Reading the interface of a minibinder with a GAF domain

The surface covered by this binder is a largely nonpolar stretch of a GAF domain-containing protein, formed by a helical face and the neighbouring strands, with acidic side chains along its rim. The binder, an 83-residue miniprotein, lays its first and third helices across it, with the start of its second helix at one end.

Target sequence: MGIYDVDFERGLVVNIAWSGYSAPSQPAFPMTQGLTARAIAGVRTVNAGNVADDSGYMTTFDSTRAEIIVPVLAHGHGDLVIGTLDVESEHLNAFDADAQALLEECARVLEAFWAESRLR

Starting binder sequence: SDFFERMRSALRALSRDPNPENIAKVLKAIVAEFKEIGDEDEDDDDEEEREKASFLLWQLEQFAKLLEQLYDRKEEEEEEEER

Every structure here, and every gain, loss or tie, is a computational estimate rather than a measurement. All substitutions are in the binder. Each mutant is built on and compared with the reference, the best design so far, which is initially the starting sequence.

Q: How does L60A/L66W compare with the reference?

A: It underperforms badly in silico, and no reliable complex emerges. In the reference, helix 3 rests L60 on target L102 and fits L66 among target M1, G2, I3, A17, W18 and S19. Alanine may leave a gap and tryptophan may crowd the strands, but either could be responsible.

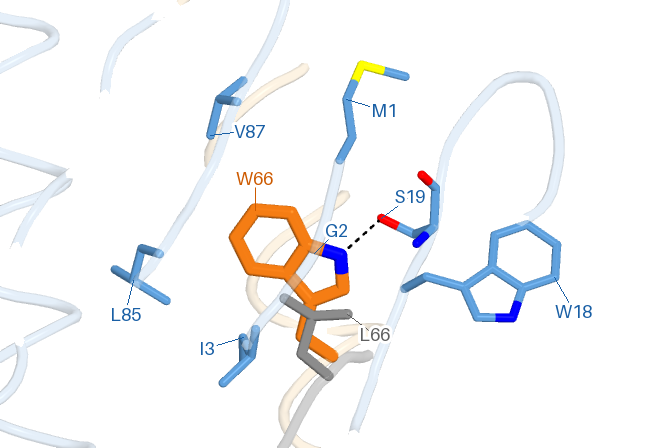
L66W near target M1, I3, W18 and S19, with the old side chain gray, the new one orange and target residues blue. In every panel, a dashed line is a polar contact in that particular model; the discussion ignores those that don't recur across predictions.

Q: What does F55Y/L60M/K74H do?

A: It performs on a par with the reference. Y55 only grazes target F95 and A99, where phenylalanine packs, while M60 keeps target L102 and reaches C106. H74, like lysine, lies against target S117. Small gains and losses may cancel, and the reference stands.

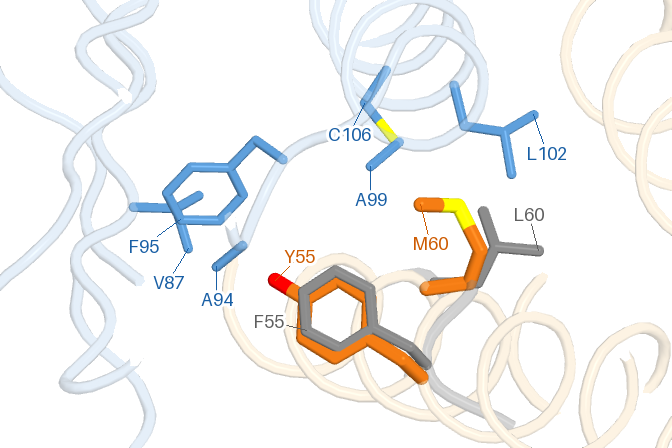
F55Y and L60M with target F95, A99, L102 and C106.

Q: How does R8K/L66F fare?

A: This mutant underperforms. In helix 1, K8 loses arginine's salt bridge to target E105. F66 retains target A17, W18 and S19 but gives up M1, G2 and I3, suggesting that a rigid ring fits this site poorly, though the lost bridge may also matter.

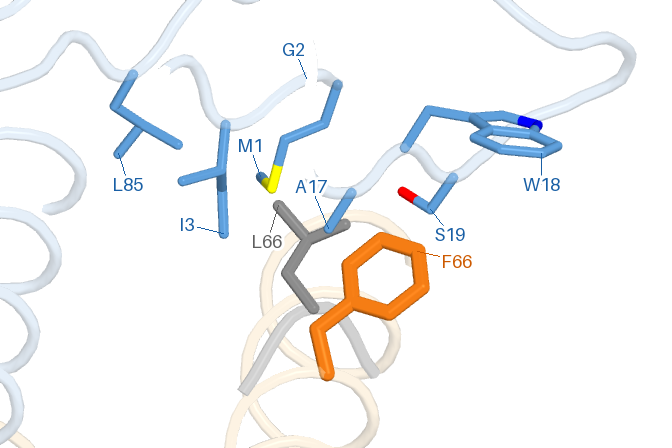
L66F beside target M1, G2, I3, A17, W18 and S19.

Q: What follows from F63Y/L70D?

A: The mutant underperforms by a wide margin, with no dependable binding pose. In the reference, F63 sits among target L85, C106, V109 and L110, and L70 against target I3, I16, A17 and F113. Placing a hydroxyl or a charge in such greasy surroundings probably costs hydration with little in return.

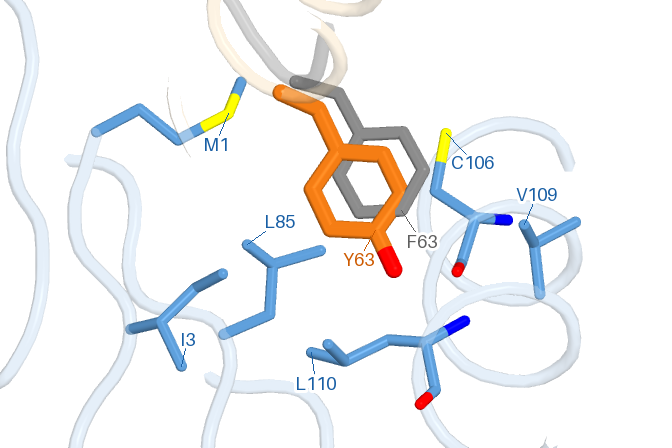
F63Y, laid onto the earlier design's pose, with target L85, C106, V109 and L110.

Q: What is the effect of L56I/L60K/L67A?

A: It heavily underperforms, and the model cannot place it convincingly. The original leucines all meet the target: L56 at D98, A99 and L102, L60 at L102, and L67 at F113. The mutant introduces a branch near the backbone, a charge and a much shorter side chain, any of which might disrupt packing.

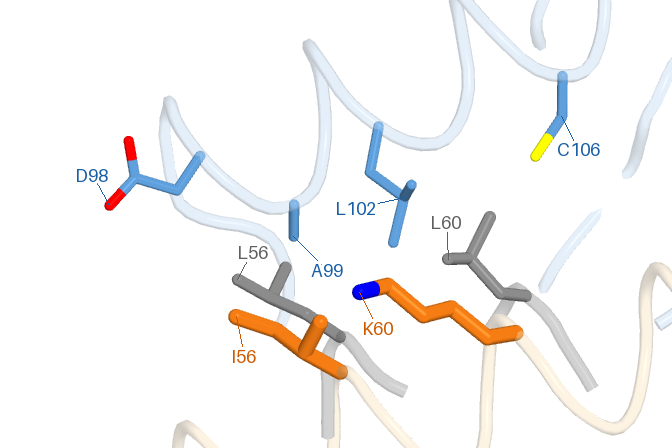
L56I and L60K near target D98, A99, L102 and C106.

Q: Where does F4Y/Q59V/Q69V land?

A: It ties with the reference and is not kept. Y4 loses target L102. V59 and V69 give up hydrogen bonds to the backbone of target A99 and W18, while still packing on target L103 and A17, respectively. Those bonds therefore seem dispensable here.

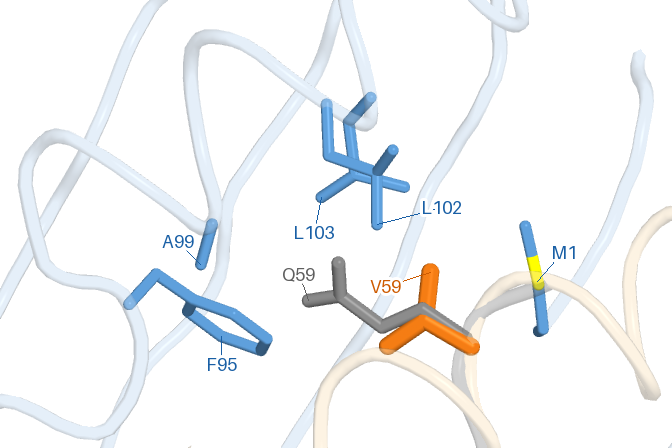
Q59V with target M1, A99 and L103.

Q: What comes of N19S/G38V/L67I?

A: It outperforms in silico and becomes the reference. Binder positions 19, in a loop, and 38, in helix 2, make no lasting target contact before or after. I67 meets target F113 just as leucine does. The contacts do not explain the gain.

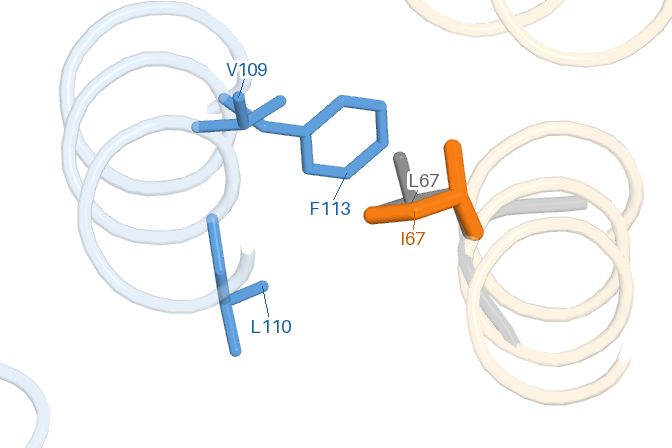
L67I beside target V109, L110 and F113.

Q: How does L66M/K74V/E77R perform?

A: The mutant outperforms, and all three substitutions carry forward. M66 keeps leucine's contacts except target S19, and V74 keeps target S117 but leaves L119. Whereas E77 has no stable partner, R77 hydrogen-bonds to the backbone of target S117 and R118, despite the nearby positive charge of R118. This new anchor plausibly helps, although it is not tested alone.

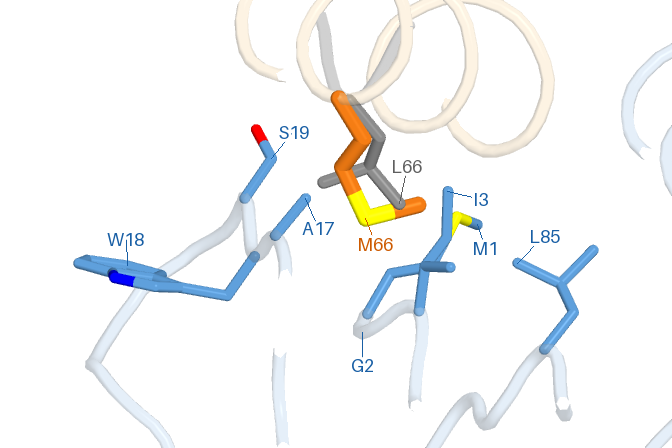
L66M among target M1, G2, I3, A17 and W18.

Q: What happens with R8N/F63L/V74R?

A: It underperforms. N8 still touches target E105, and R74 adds a hydrogen bond to the backbone of target S117. L63, however, keeps only target C106, losing L85, V109 and L110. The likeliest reading is that leucine underfills the space occupied by the phenyl ring.

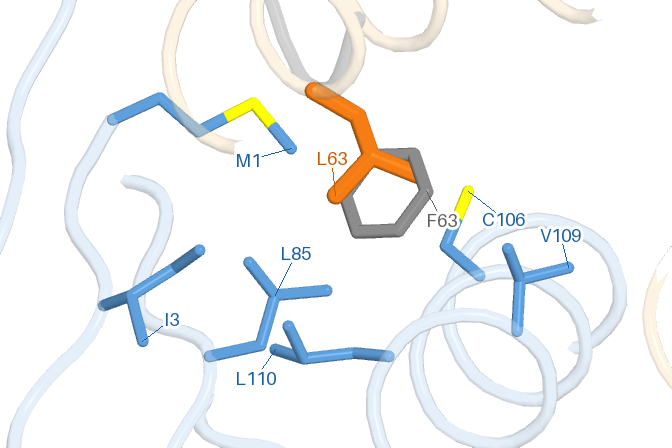
F63L with target L85, C106, V109 and L110.

Q: How does S1T/R77K/E81Q compare?

A: In silico, it underperforms. T1 loses a faint touch on target D98, and position 81 stays clear of the target. K77 preserves the charge but loses the backbone bonds to target S117 and R118, which suggests that arginine's reach and forked hydrogen-bonding group matter more than charge alone.

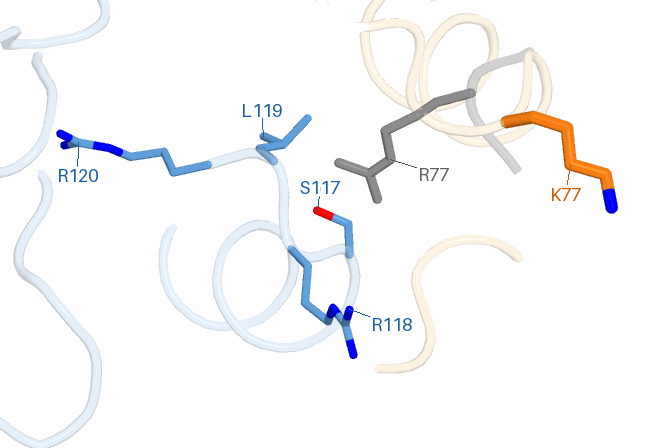
R77K near target S117 and R118.

Q: What does R12S/L56W/Q69L bring?

A: Performance is about level, so the reference stays. S12 trades a salt bridge with target E105 for a hydrogen bond. W56 leaves target D98, keeps A99 and L102, and adds F95 and L103, while L69 loses its bond to the backbone of target W18. Position 56 evidently has room for a large ring, whose packing may offset the polar losses.

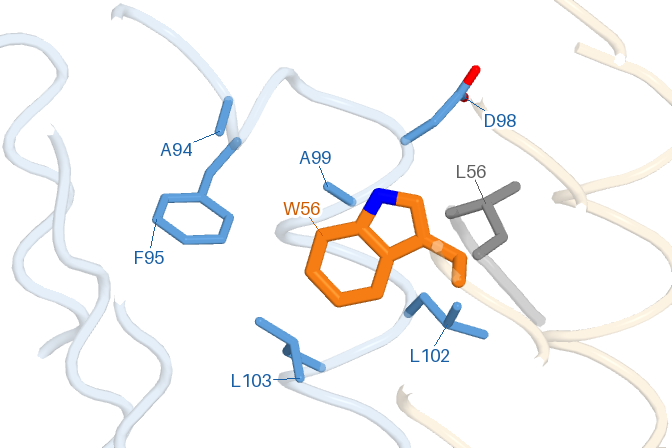
L56W with target F95, A99, L102 and L103.

Q: What is the result of P20T/M66L?

A: This pair underperforms. At the start of helix 2, T20 keeps proline's contacts with target F113, E116 and S117, and L66 regains target S19. These contacts offer no clear cause. Proline's rigidity or methionine's flexibility may be what is missed.

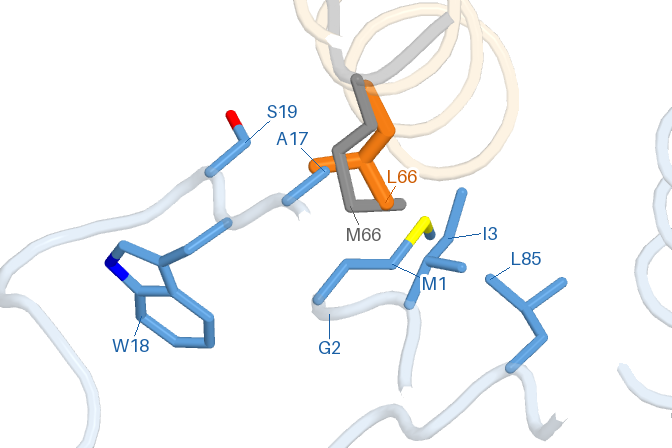
M66L beside target M1, I3, A17, W18 and S19.

Q: How does L11V/M66K turn out?

A: It roughly matches the reference, which is retained. In helix 1, V11 exchanges target V109 for C106. K66 still packs on target M1, I3, A17 and W18, loses G2, and hydrogen-bonds to target S19. Lysine's unbranched stem can apparently stand in for methionine while its charged tip finds a polar partner.

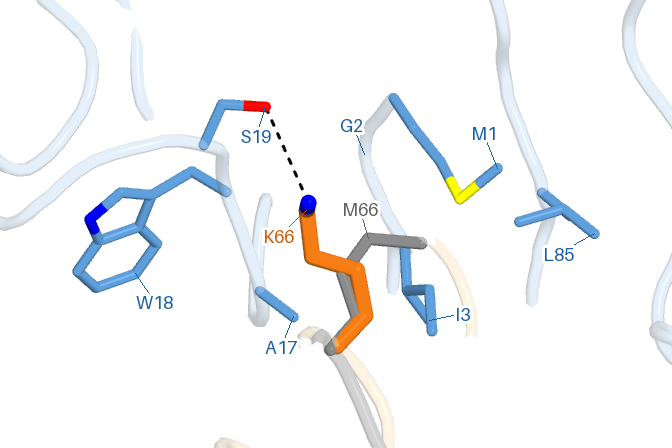
M66K with target M1, I3, A17, W18 and S19.

Q: What about F55I/K65Y/R77W?

A: The combination underperforms. I55 loses the packing of phenylalanine against target F95 and A99. W77 leans on target R118 but lacks arginine's backbone bonds. Y65 sits more firmly on target S19 than lysine does, which seems too little to compensate.

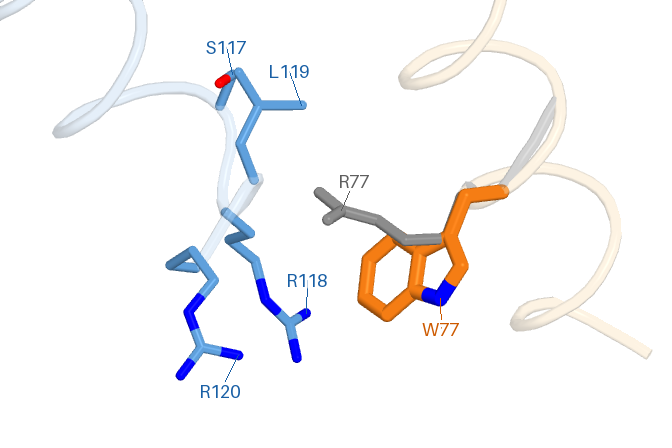
R77W near target S117 and R118.

Q: How does Q62G/E82N fare?

A: It outperforms in silico and takes over as the reference. Q62 packs on target M1 and S19 and hydrogen-bonds to S19 and the G20 backbone, whereas G62 only brushes that edge. Position 82 has no lasting contact either way. Relief of crowding is conceivable, but the contacts leave the gain unexplained.

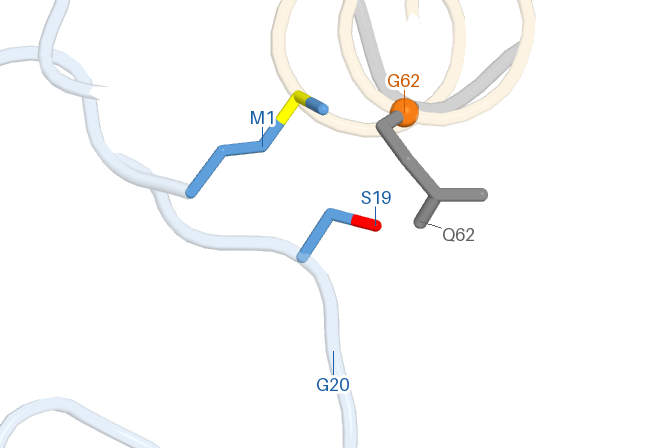
Q62G beside target M1, S19 and G20.

Q: What does K25E/W58S do?

A: It underperforms. Position 25, in helix 2, stays away from the target with either charge. W58 covers target M1 and V87, and the small, polar serine reaches neither. Binder F55 and Q59 also lose interactions with target A99, so the ring may steady this part of helix 3.

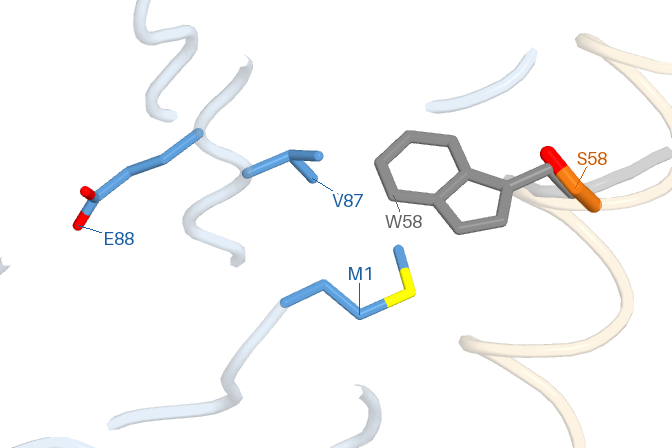
W58S with target M1, V87 and E88.

Q: And K28E/D45V/W58S?

A: This mutant also underperforms. Positions 28 and 45 lie off the interface, and S58 again loses target M1 and V87, even as binder K52 gains salt bridges to target D96 and D98. The same outcome with different companions points toward the missing tryptophan, though both mutants also replace a helix 2 lysine with glutamate.

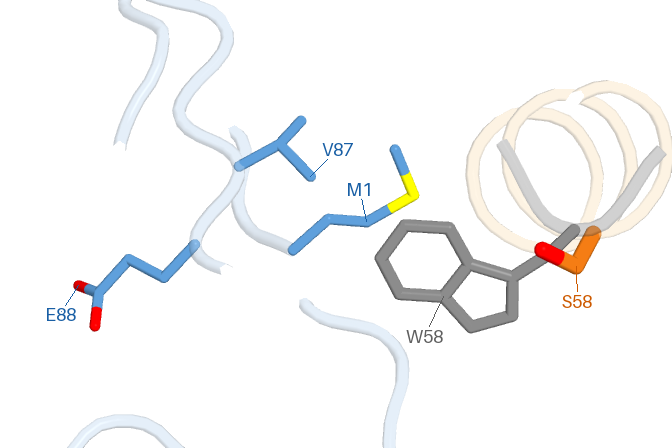
W58S near target M1, V87 and E88.

Q: What is the effect of D2Y/L27M?

A: It makes little difference and is not adopted. Neither position, in helices 1 and 2 respectively, holds a target contact before or after, which fits the neutral result.

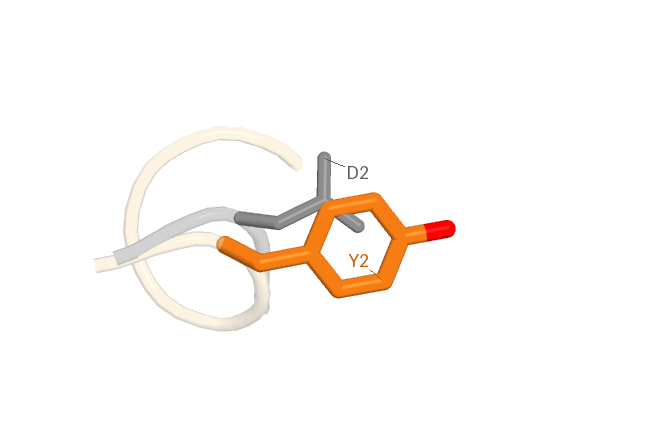
D2Y, with no target residue close enough to be drawn.

The best design overall carries N19S/G38V/Q62G/L66M/L67I/K74V/E77R/E82N. It far outperforms the starting binder in silico, and its interface is predicted with confidence.

Final binder sequence: SDFFERMRSALRALSRDPSPENIAKVLKAIVAEFKEIVDEDEDDDDEEEREKASFLLWQLEGFAKMIEQLYDRVEEREEEENR

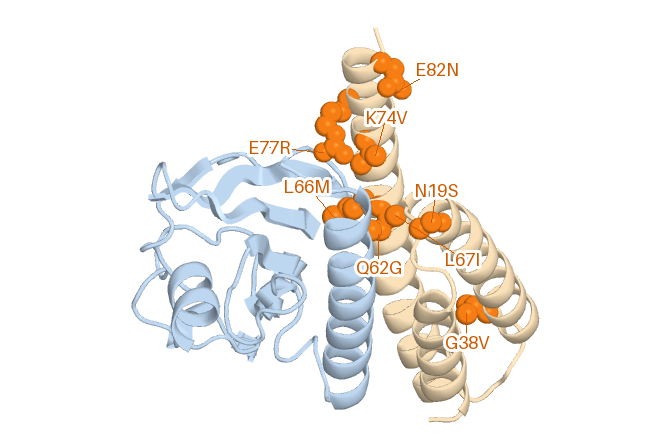
The whole final complex, with the target pale blue, the binder pale orange and side chains that differ from the start as orange spheres.

The predictions favor a nonpolar face on binder helix 3, although most evidence comes from combined substitutions. Phenylalanine suits position 63, against target L85, C106, V109 and L110. Tryptophan suits 58, over target M1 and V87, and an aromatic ring suits 55, near target F95. Position 66 appears to prefer a flexible, unbranched chain along the target strands, with methionine retained and lysine tolerated. Sizeable hydrophobic residues fit at 56 and 60, by target L102, and at 67 and 70, by target F113.

At the edges, the models favor arginine at binder 77 for the backbone of target S117 and R118, support keeping proline at 20, and accept glycine at 62. Helix 1 supplies packing through F4 and L11 and a salt bridge from R12 to target E105, though that bridge and the hydrogen bonds from binder 59 and 69 look replaceable.

The predictions argue against rings at binder 66, tyrosine or leucine at 63, serine at 58, lysine or tryptophan at 77, charge at 60 or 70, and alanine at 60 or 67.